Side-chain changes in a minibinder against a DUF488 domain-containing protein

The surface that the binder covered on its target, a DUF488 domain-containing protein, consisted largely of loops, including the tail of the sequence shown, together with short stretches of helix and strand. It offered a mixture of nonpolar side chains, charged groups and exposed backbone.

Target sequence: MLTLFTNRFQAFQCPQGVPVRITLGAPRFKLPYSLTHSVRELAPRRDYLSQPEPEFTTAYRADLDQLGPERIAARLRQITQAEGDHRLVLLCFEDLAKPGLWCHRRVFAAWWKDVTGDEVRELSPMDQQGTLI

Starting binder, 93 residues: SNKYFKKLNKAQKERVLRLIYRLQEGIQQNKTAEQLIAILNEGAPFQSAEELKALHGKILKFAKEKAKTKKQIKNAILLLKLIAKWIKKKEAQ

Co-folded model of the target and the binder:
């Protein structure tokens, strides 16, 4: 079983699931949680990183198509099995609540739904999993 | 406070907090006993005996303070028995 969410590094909270970095580099700022998993295959490549959103999206989706959803799912399931939690939160930098901002995690979510039918929900600042302990 | 939880390091706390939250939320959402057992069995193999003792204390507190229905209390008691079995299994390894 594999359940995917997206969020940004600064908004992630441990009850939400297992944090997984999908960026080329790690955050340089300190996180109040451990970030030990990364999936570089889901990070954009440098050669299109600075392109406008339409060109970036085309190139990034082509990279995802080349990997395929089965190989990506198998890679992600290794993390769920290592952590004993089927909920993975894919993390990048951008604050998508700000107008005009976009991020490859949004492109991934759309692609994943297109090829698997499964939703990848962006966690909002109001999607807090309260600490009941 | 839970004395076992306080002794855990940062990584141990983060790992067990996810399982604590899933089980407490599952009880509050009236998941079946089978669904709750599945959650426990997915997570417990990756927890140490000390993390499972922390889990046990948190579920016990939840049962005493937050569980509202007979079903929720019955399911919390079931989970406590199963967590105790997991602790014994880990200590025997």
């Amino acid at each position: 079983m594999l359940t995917l969410f997206t969020n940004r590094f600064q908004a992630f909270q441990c009850p939400q699931g297992v944090p997984v970095r999908i960026t080329l580099g790690a955050p340089r700022f300190k996180l109040p949680y451990s970030l030990t998993h990364s999936v570089r295959e889901l990070a954009p490549r440098r050669d299109y990183l600075s392109q406008p959103e339409p060109e970036f999206t085309t190139a990034y989706r082509a990279d995802l198509d080349q990997l395929g959803p089965e190989r990506i799912a198998a890679r992600l399931r290794q993390i769920t099995q290592a952590e004993g939690d089927h909920r993975l939160v894919l993390l990048c930098f951008e604050d998508l609540a700000k107008p005009g901002l976009w991020c490859h995690r949004r492109v991934f979510a759309a692609w994943w739904k297109d090829v698997t039918g499964d939703e990848v929900r962006e966690l909002s600042p109001m999607d807090q999993q309260g600490t009941l302990i | 406070s839970n004395k076992y939880f306080k002794k855990l390091n940062k990584a141990q706390k983060e790992r067990v907090l996810r399982l604590i939250y899933r089980l407490q939320e599952g009880i509050q959402q009236n998941k079946t006993a089978e669904q709750l057992i599945a959650i426990l069995n997915e997570g417990a193999p990756f927890q140490s005996a000390e993390e499972l003792k922390a889990l046990h204390g948190k579920i016990l507190k939840f049962a005493k303070e937050k569980a509202k229905t007979k079903k929720q209390i019955k399911n919390a008691i079931l989970l406590l028995k199963l967590i105790a079995k997991w602790i014994k299994k880990k200590e025997a390894q």

The binder's second helix ran past target Tyr33 and Ser34, the stretch from Cys14 to Val18, and the acidic pair Glu83 and Asp85. Its third helix lay against the target segment from Gln81 to His86. All structures were computer models, and the effects on binding were predicted from them rather than measured. Each mutant was made from, and compared with, the best design so far, called the baseline, and all changes were in the binder.

1. The change p.Lys10Thr shortened a second-helix residue that had rested against target Tyr33. The predicted effect was positive, and the mutant became the baseline. Thr10 only grazed target Ser34, so added contact did not explain the gain. Removing a long, flexible, charged side chain from this spot may have been helpful in itself.

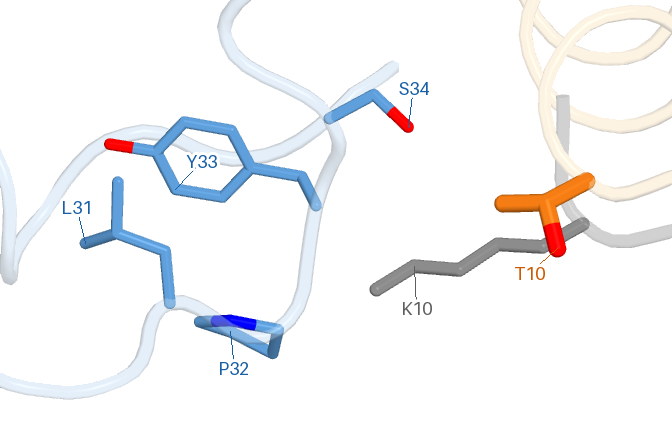
The site of p.Lys10Thr, with the old side chain in gray, the new one in orange, and target Leu31, Pro32, Tyr33 and Ser34 in blue. In every panel, a dashed line is a polar contact in that particular model; only those that persist from model to model count as bonds in the text.

2. This mutant combined p.Glu14Asn and p.Arg15Gln. Binder Glu14 had touched target Cys14, Tyr33 and Ser34, hydrogen bonding to both the backbone and side chain of the serine, while Arg15 had brushed target Glu83. The predicted effect was strongly negative, and the baseline stood. The binder could no longer be placed reliably on the target. Losing the carboxylate at position 14 was a plausible cause, but the two changes were not separated.

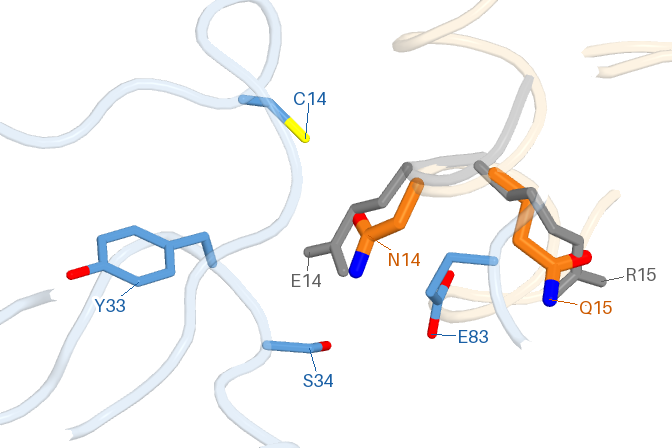
The changes p.Glu14Asn and p.Arg15Gln, overlaid on the earlier design's pose, with target Cys14, Tyr33, Ser34 and Glu83.

3. With p.Gln24Ala, a second-helix side chain lying against target Leu132 was cut back to a methyl group. The predicted effect was neutral, and the change was not kept. Alanine still reached Leu132, although binder Tyr21 lost its contact with target Thr131. The glutamine amide apparently contributed little.

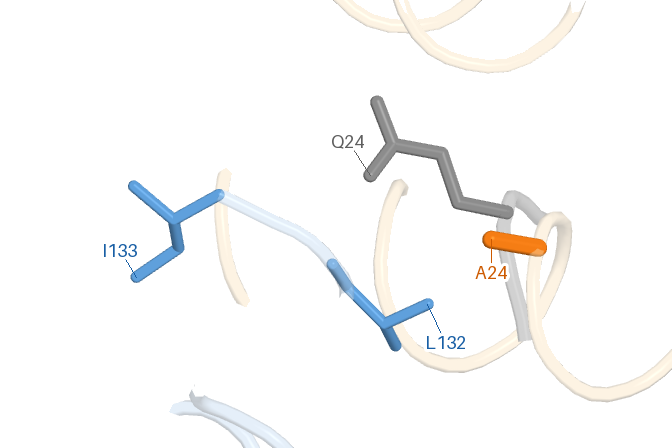
The change p.Gln24Ala beside target Leu132 and Ile133.

4. Binder Leu17, which sat in the second helix against target Ile133, was made aromatic by p.Leu17Phe. In the prediction this made no appreciable difference, so leucine stayed. The ring met target Pro15, but binder Glu14, Arg18 and Tyr21 lost contact with target Tyr33, Val18 and Thr131, respectively. Making room for the ring may have cost as much as its packing gained.

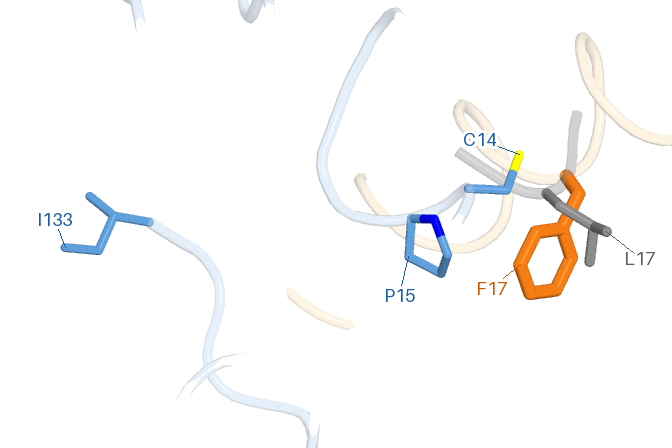
The change p.Leu17Phe with target Cys14, Pro15 and Ile133.

5. The change p.Glu14Asp removed one methylene from the acid that lay against target Cys14 and Tyr33 and hydrogen bonded to Ser34. Its predicted effect was positive, and it was carried forward. Asp14 kept the contacts with Cys14 and Tyr33 and the bond to the Ser34 backbone, but gave up the serine side chain. Binder Thr10 now reached target Tyr33, and binder Leu17 reached target Cys14. The shorter acid probably let the helix settle closer.

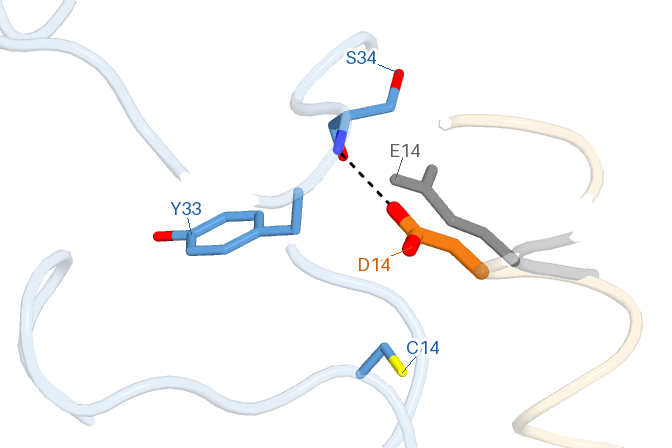
The change p.Glu14Asp with target Cys14, Tyr33 and Ser34.

6. Next, p.Asp14Ser put a small hydroxyl side chain in place of the acid bonded to the backbone of target Ser34. A large negative effect was predicted, and aspartate was retained. The modelling gave no trustworthy bound arrangement. A carboxylate is a strong hydrogen bond acceptor, and serine presumably lacked the charge or reach to replace it. A need for charge would also fit the mutant containing Asn14.

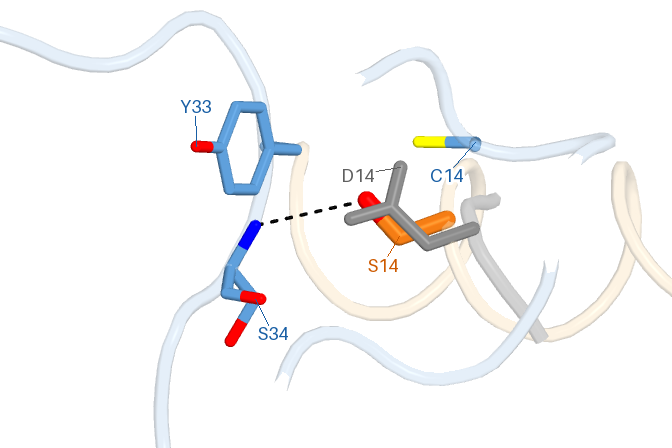
The change p.Asp14Ser with target Cys14, Tyr33 and Ser34.

7. In p.Tyr21Trp, a larger ring system replaced the second-helix tyrosine that leaned on target Pro15 and Leu132. The effect was predicted to be neutral, leaving the baseline unchanged. Tryptophan kept Pro15 and exchanged Leu132 for target Gly130. Elsewhere, binder Arg15 gained a salt bridge to target Glu83, binder Arg22 lost its hydrogen bond to target His86, and binder Phe46 left target Ala82. Aromatic rings pack well against proline, and either seemed adequate here.

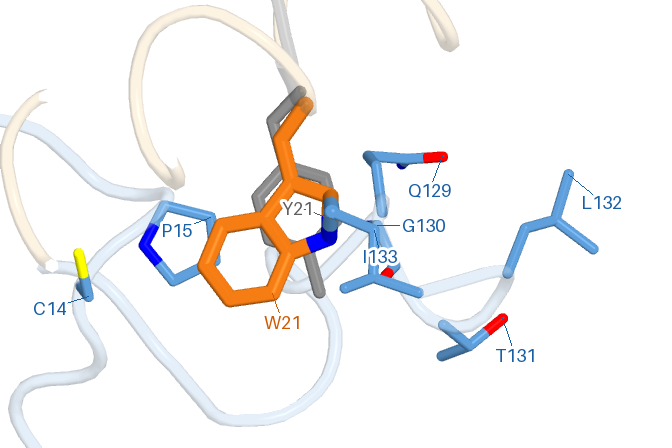
The change p.Tyr21Trp with target Cys14, Pro15 and Gln129 through Ile133.

8. The change p.Ala11Lys introduced a long, basic side chain at a second-helix position that had only skimmed target Ser34. Its predicted effect was neutral, and alanine remained. Lysine made the same faint contact, while binder Arg22 lost its hydrogen bond to target His86. Position 11 probably lay at the rim, where extra length could extend into solvent.

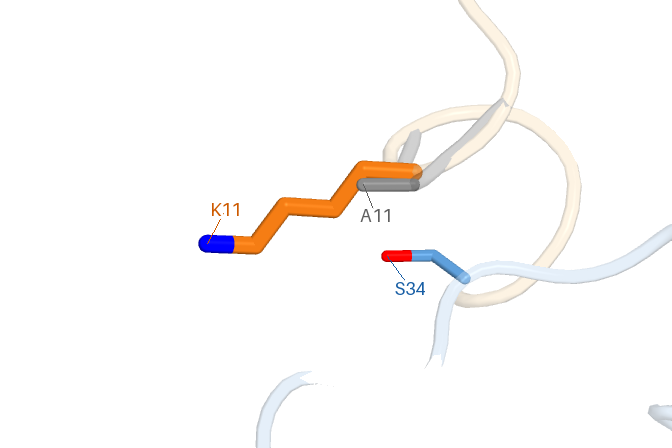
The change p.Ala11Lys beside target Ser34.

9. The changes p.Gln24Arg and p.Lys66Asn came together. Binder Gln24 had lightly touched target Thr131 and Leu132, and Lys66, in the binder's fourth helix, had rested on target Ile133. The pair had a neutral predicted effect and was not adopted. Neither new residue held a consistent contact with the target, suggesting that the original contacts with its tail were dispensable.

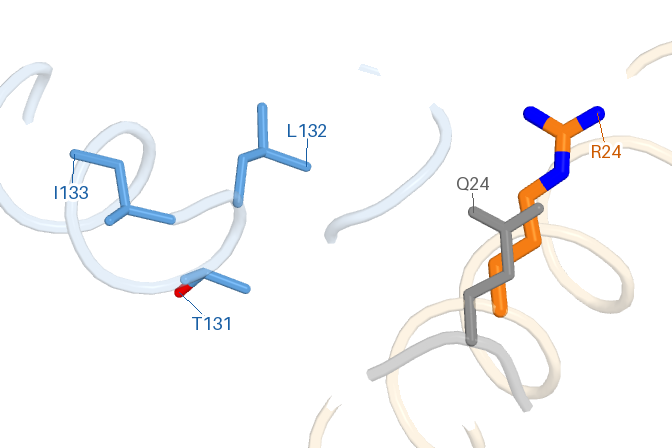
The change p.Gln24Arg with target Thr131, Leu132 and Ile133.

10. Binder Thr10, by now against target Tyr33, became larger and fully nonpolar through p.Thr10Leu. The predicted effect was positive, making this the new baseline. Leucine touched target Pro32 as well as Tyr33. The proline and tyrosine rings offered a hydrophobic surface that leucine probably covered better than short, polar threonine or charged lysine.

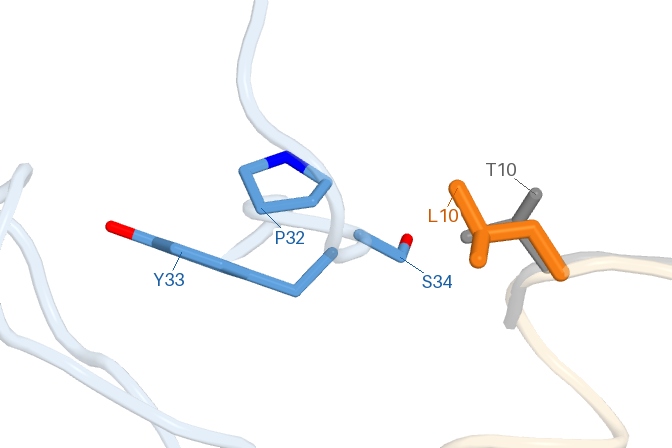
The change p.Thr10Leu with target Pro32, Tyr33 and Ser34.

11. The change p.Arg18Glu reversed a charge in the second helix. The arginine had lain along target Cys14, Gly17 and Val18 and formed salt bridges with target Glu83 and Asp85. The predicted effect was strongly negative, so Arg18 stayed. No dependable binding position emerged. The likely reason was that glutamate removed the salt bridges and brought a repelling charge toward the target's acids.

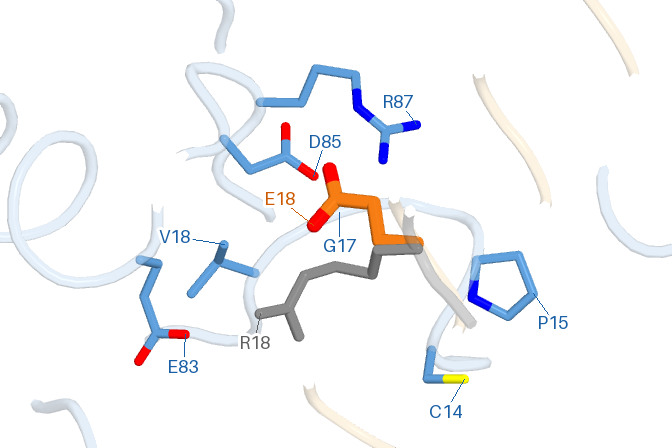
The change p.Arg18Glu, overlaid on the earlier design's pose, with target Cys14, Gly17, Val18, Glu83 and Asp85.

12. This mutant paired p.Arg18Ile, which put a nonpolar residue in place of the same salt-bridging arginine, with p.Phe62Asn, which replaced a fourth-helix ring in faint contact with target Ile133. Their predicted effect was large and negative, and both were discarded. Where the binder would sit was again uncertain. The result was consistent with a need for positive charge at position 18, although losing Phe62 could also have contributed.

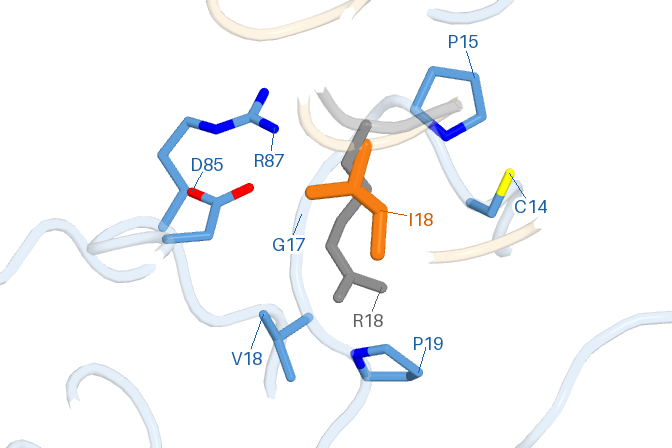
The change p.Arg18Ile, overlaid on the earlier design's pose, with target Cys14, Gly17, Val18, Asp85 and Arg87.

13. With p.Tyr21Arg, the ring against target Pro15 and Leu132 was exchanged for a flexible, charged side chain. A negative effect was predicted, and tyrosine was kept. Arginine touched target Pro15 and Gly130, just as tryptophan had without penalty. The difference therefore seemed to lie in the kind of contact, with an aromatic face suiting the proline better.

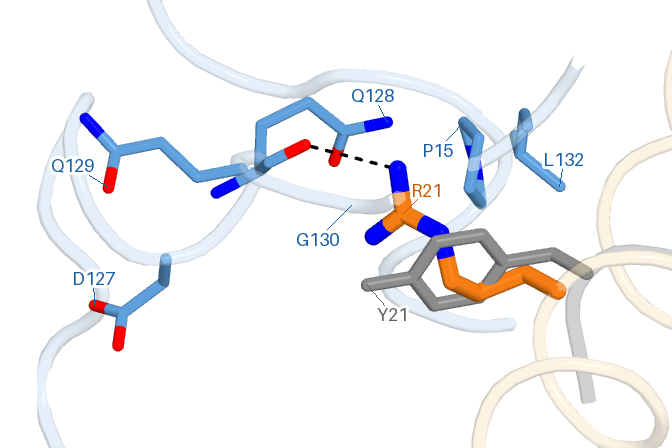
The change p.Tyr21Arg with target Pro15, Asp127 through Gly130, and Leu132.

14. The change p.Leu17Ile moved the branch point of a side chain that, in this baseline, only grazed target Cys14 and Leu132. The predicted effect was positive, and isoleucine entered the baseline. It sat against target Cys14 and Pro15, although binder Leu10 lost contact with target Pro32. Because leucine and isoleucine are isomers, and the larger phenylalanine had brought no gain, shape probably mattered more than bulk.

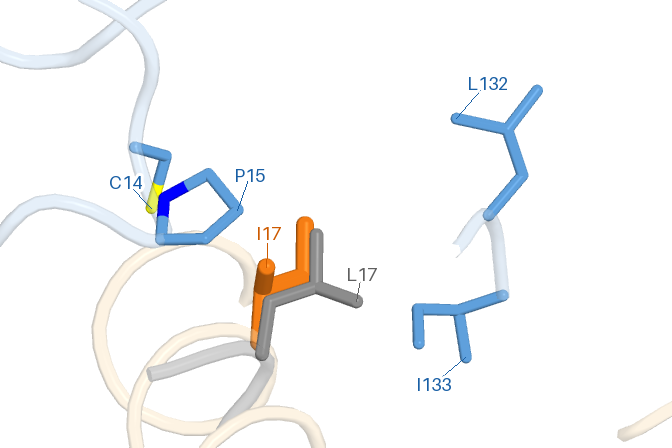
The change p.Leu17Ile with target Cys14, Pro15, Leu132 and Ile133.

15. Binder Leu10, now lying on target Tyr33 and Ser34, was enlarged by p.Leu10Phe. Here the predicted effect was negative, and leucine remained. Phenylalanine kept both neighbours and also reached target Pro32, so the contacts alone did not explain the result. The rigid ring may have fitted this loop less comfortably than an aliphatic chain.

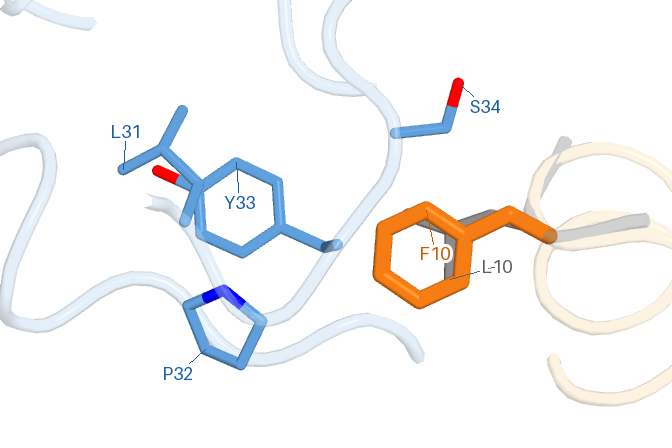
The change p.Leu10Phe with target Leu31, Pro32, Tyr33 and Ser34.

16. This mutant combined p.Gln24Ala with p.Phe46Val. Binder Gln24 had brushed target Ile133, while Phe46, in the binder's third helix, had spread across target Gln81, Ala82, Glu83 and Gly84. The predicted effect was strongly positive, and both changes were carried forward. Ala24 still only brushed Ile133, and Val46 touched just Glu83 and Gly84. Since p.Gln24Ala alone had been neutral, valine was the likelier source of the gain, though that comparison used an earlier baseline. A compact side chain may have sat more easily where the target's helix turned into a loop.

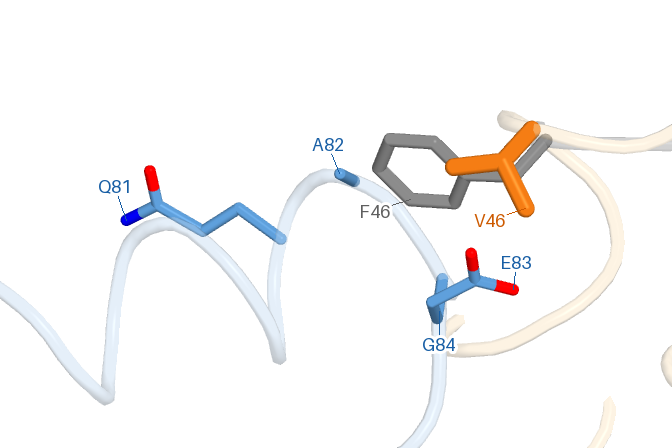
The change p.Phe46Val with target Gln81, Ala82, Glu83 and Gly84.

17. The change p.Ala11Asn placed an amide where alanine had made slight contact with target Ser34. The predicted effect was neutral, and the baseline was retained. Asparagine rested against Ser34 and hydrogen bonded to it. An exposed hydrogen bond largely replaces bonds to water, which may explain why it added so little.

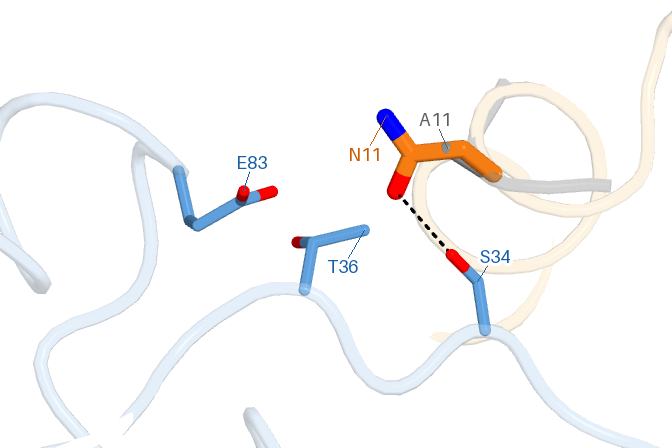
The change p.Ala11Asn with target Ser34, Thr36 and Glu83.

The best design overall was mutant 16, which differed from the start by p.Lys10Leu, p.Glu14Asp, p.Leu17Ile, p.Gln24Ala and p.Phe46Val. Its predicted binding was far better than that of the starting design, and its interface was modelled with confidence.

Final binder sequence: SNKYFKKLNLAQKDRVIRLIYRLAEGIQQNKTAEQLIAILNEGAPVQSAEELKALHGKILKFAKEKAKTKKQIKNAILLLKLIAKWIKKKEAQ

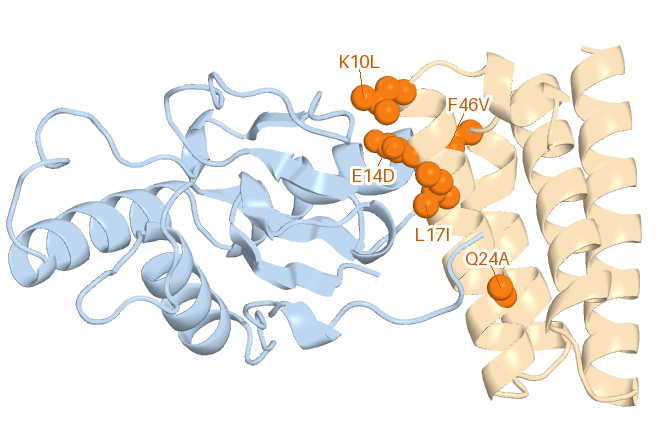
The whole final complex, with the target in pale blue, the binder in pale orange, and side chains that differ from the start as orange spheres.

The predictions favored an interface carried by the binder's second helix, with charged anchors at positions 14 and 18. Position 14 called for an acid, preferably aspartate, bonded to the backbone of target Ser34. Position 18 called for arginine, bridging target Glu83 and Asp85. Around these, the preferred side chains were leucine at 10 against target Tyr33, isoleucine at 17 against target Cys14 and Pro15, and tyrosine or tryptophan at 21 over that same proline.

On the third helix, the predictions favored a compact valine at 46 against target Glu83 and Gly84, although it was tested only alongside Ala24. The final model also showed salt bridges from binder Arg15 to target Glu83 and from binder Arg22 to target Asp85, hydrogen bonding from binder Glu42 to target His86, and binder Ile20 and Phe62 against target Ile133. None of those binder positions was varied alone. Positions 11 and 24 tolerated quite different side chains.

The choices to avoid, according to the predictions, were removing the acid at 14, reversing or probably just removing the charge at 18, and replacing the ring at 21 with arginine. Extra bulk was not rewarded either: phenylalanine brought no predicted gain at 17, and it was outdone by a smaller aliphatic side chain at 10 and probably at 46.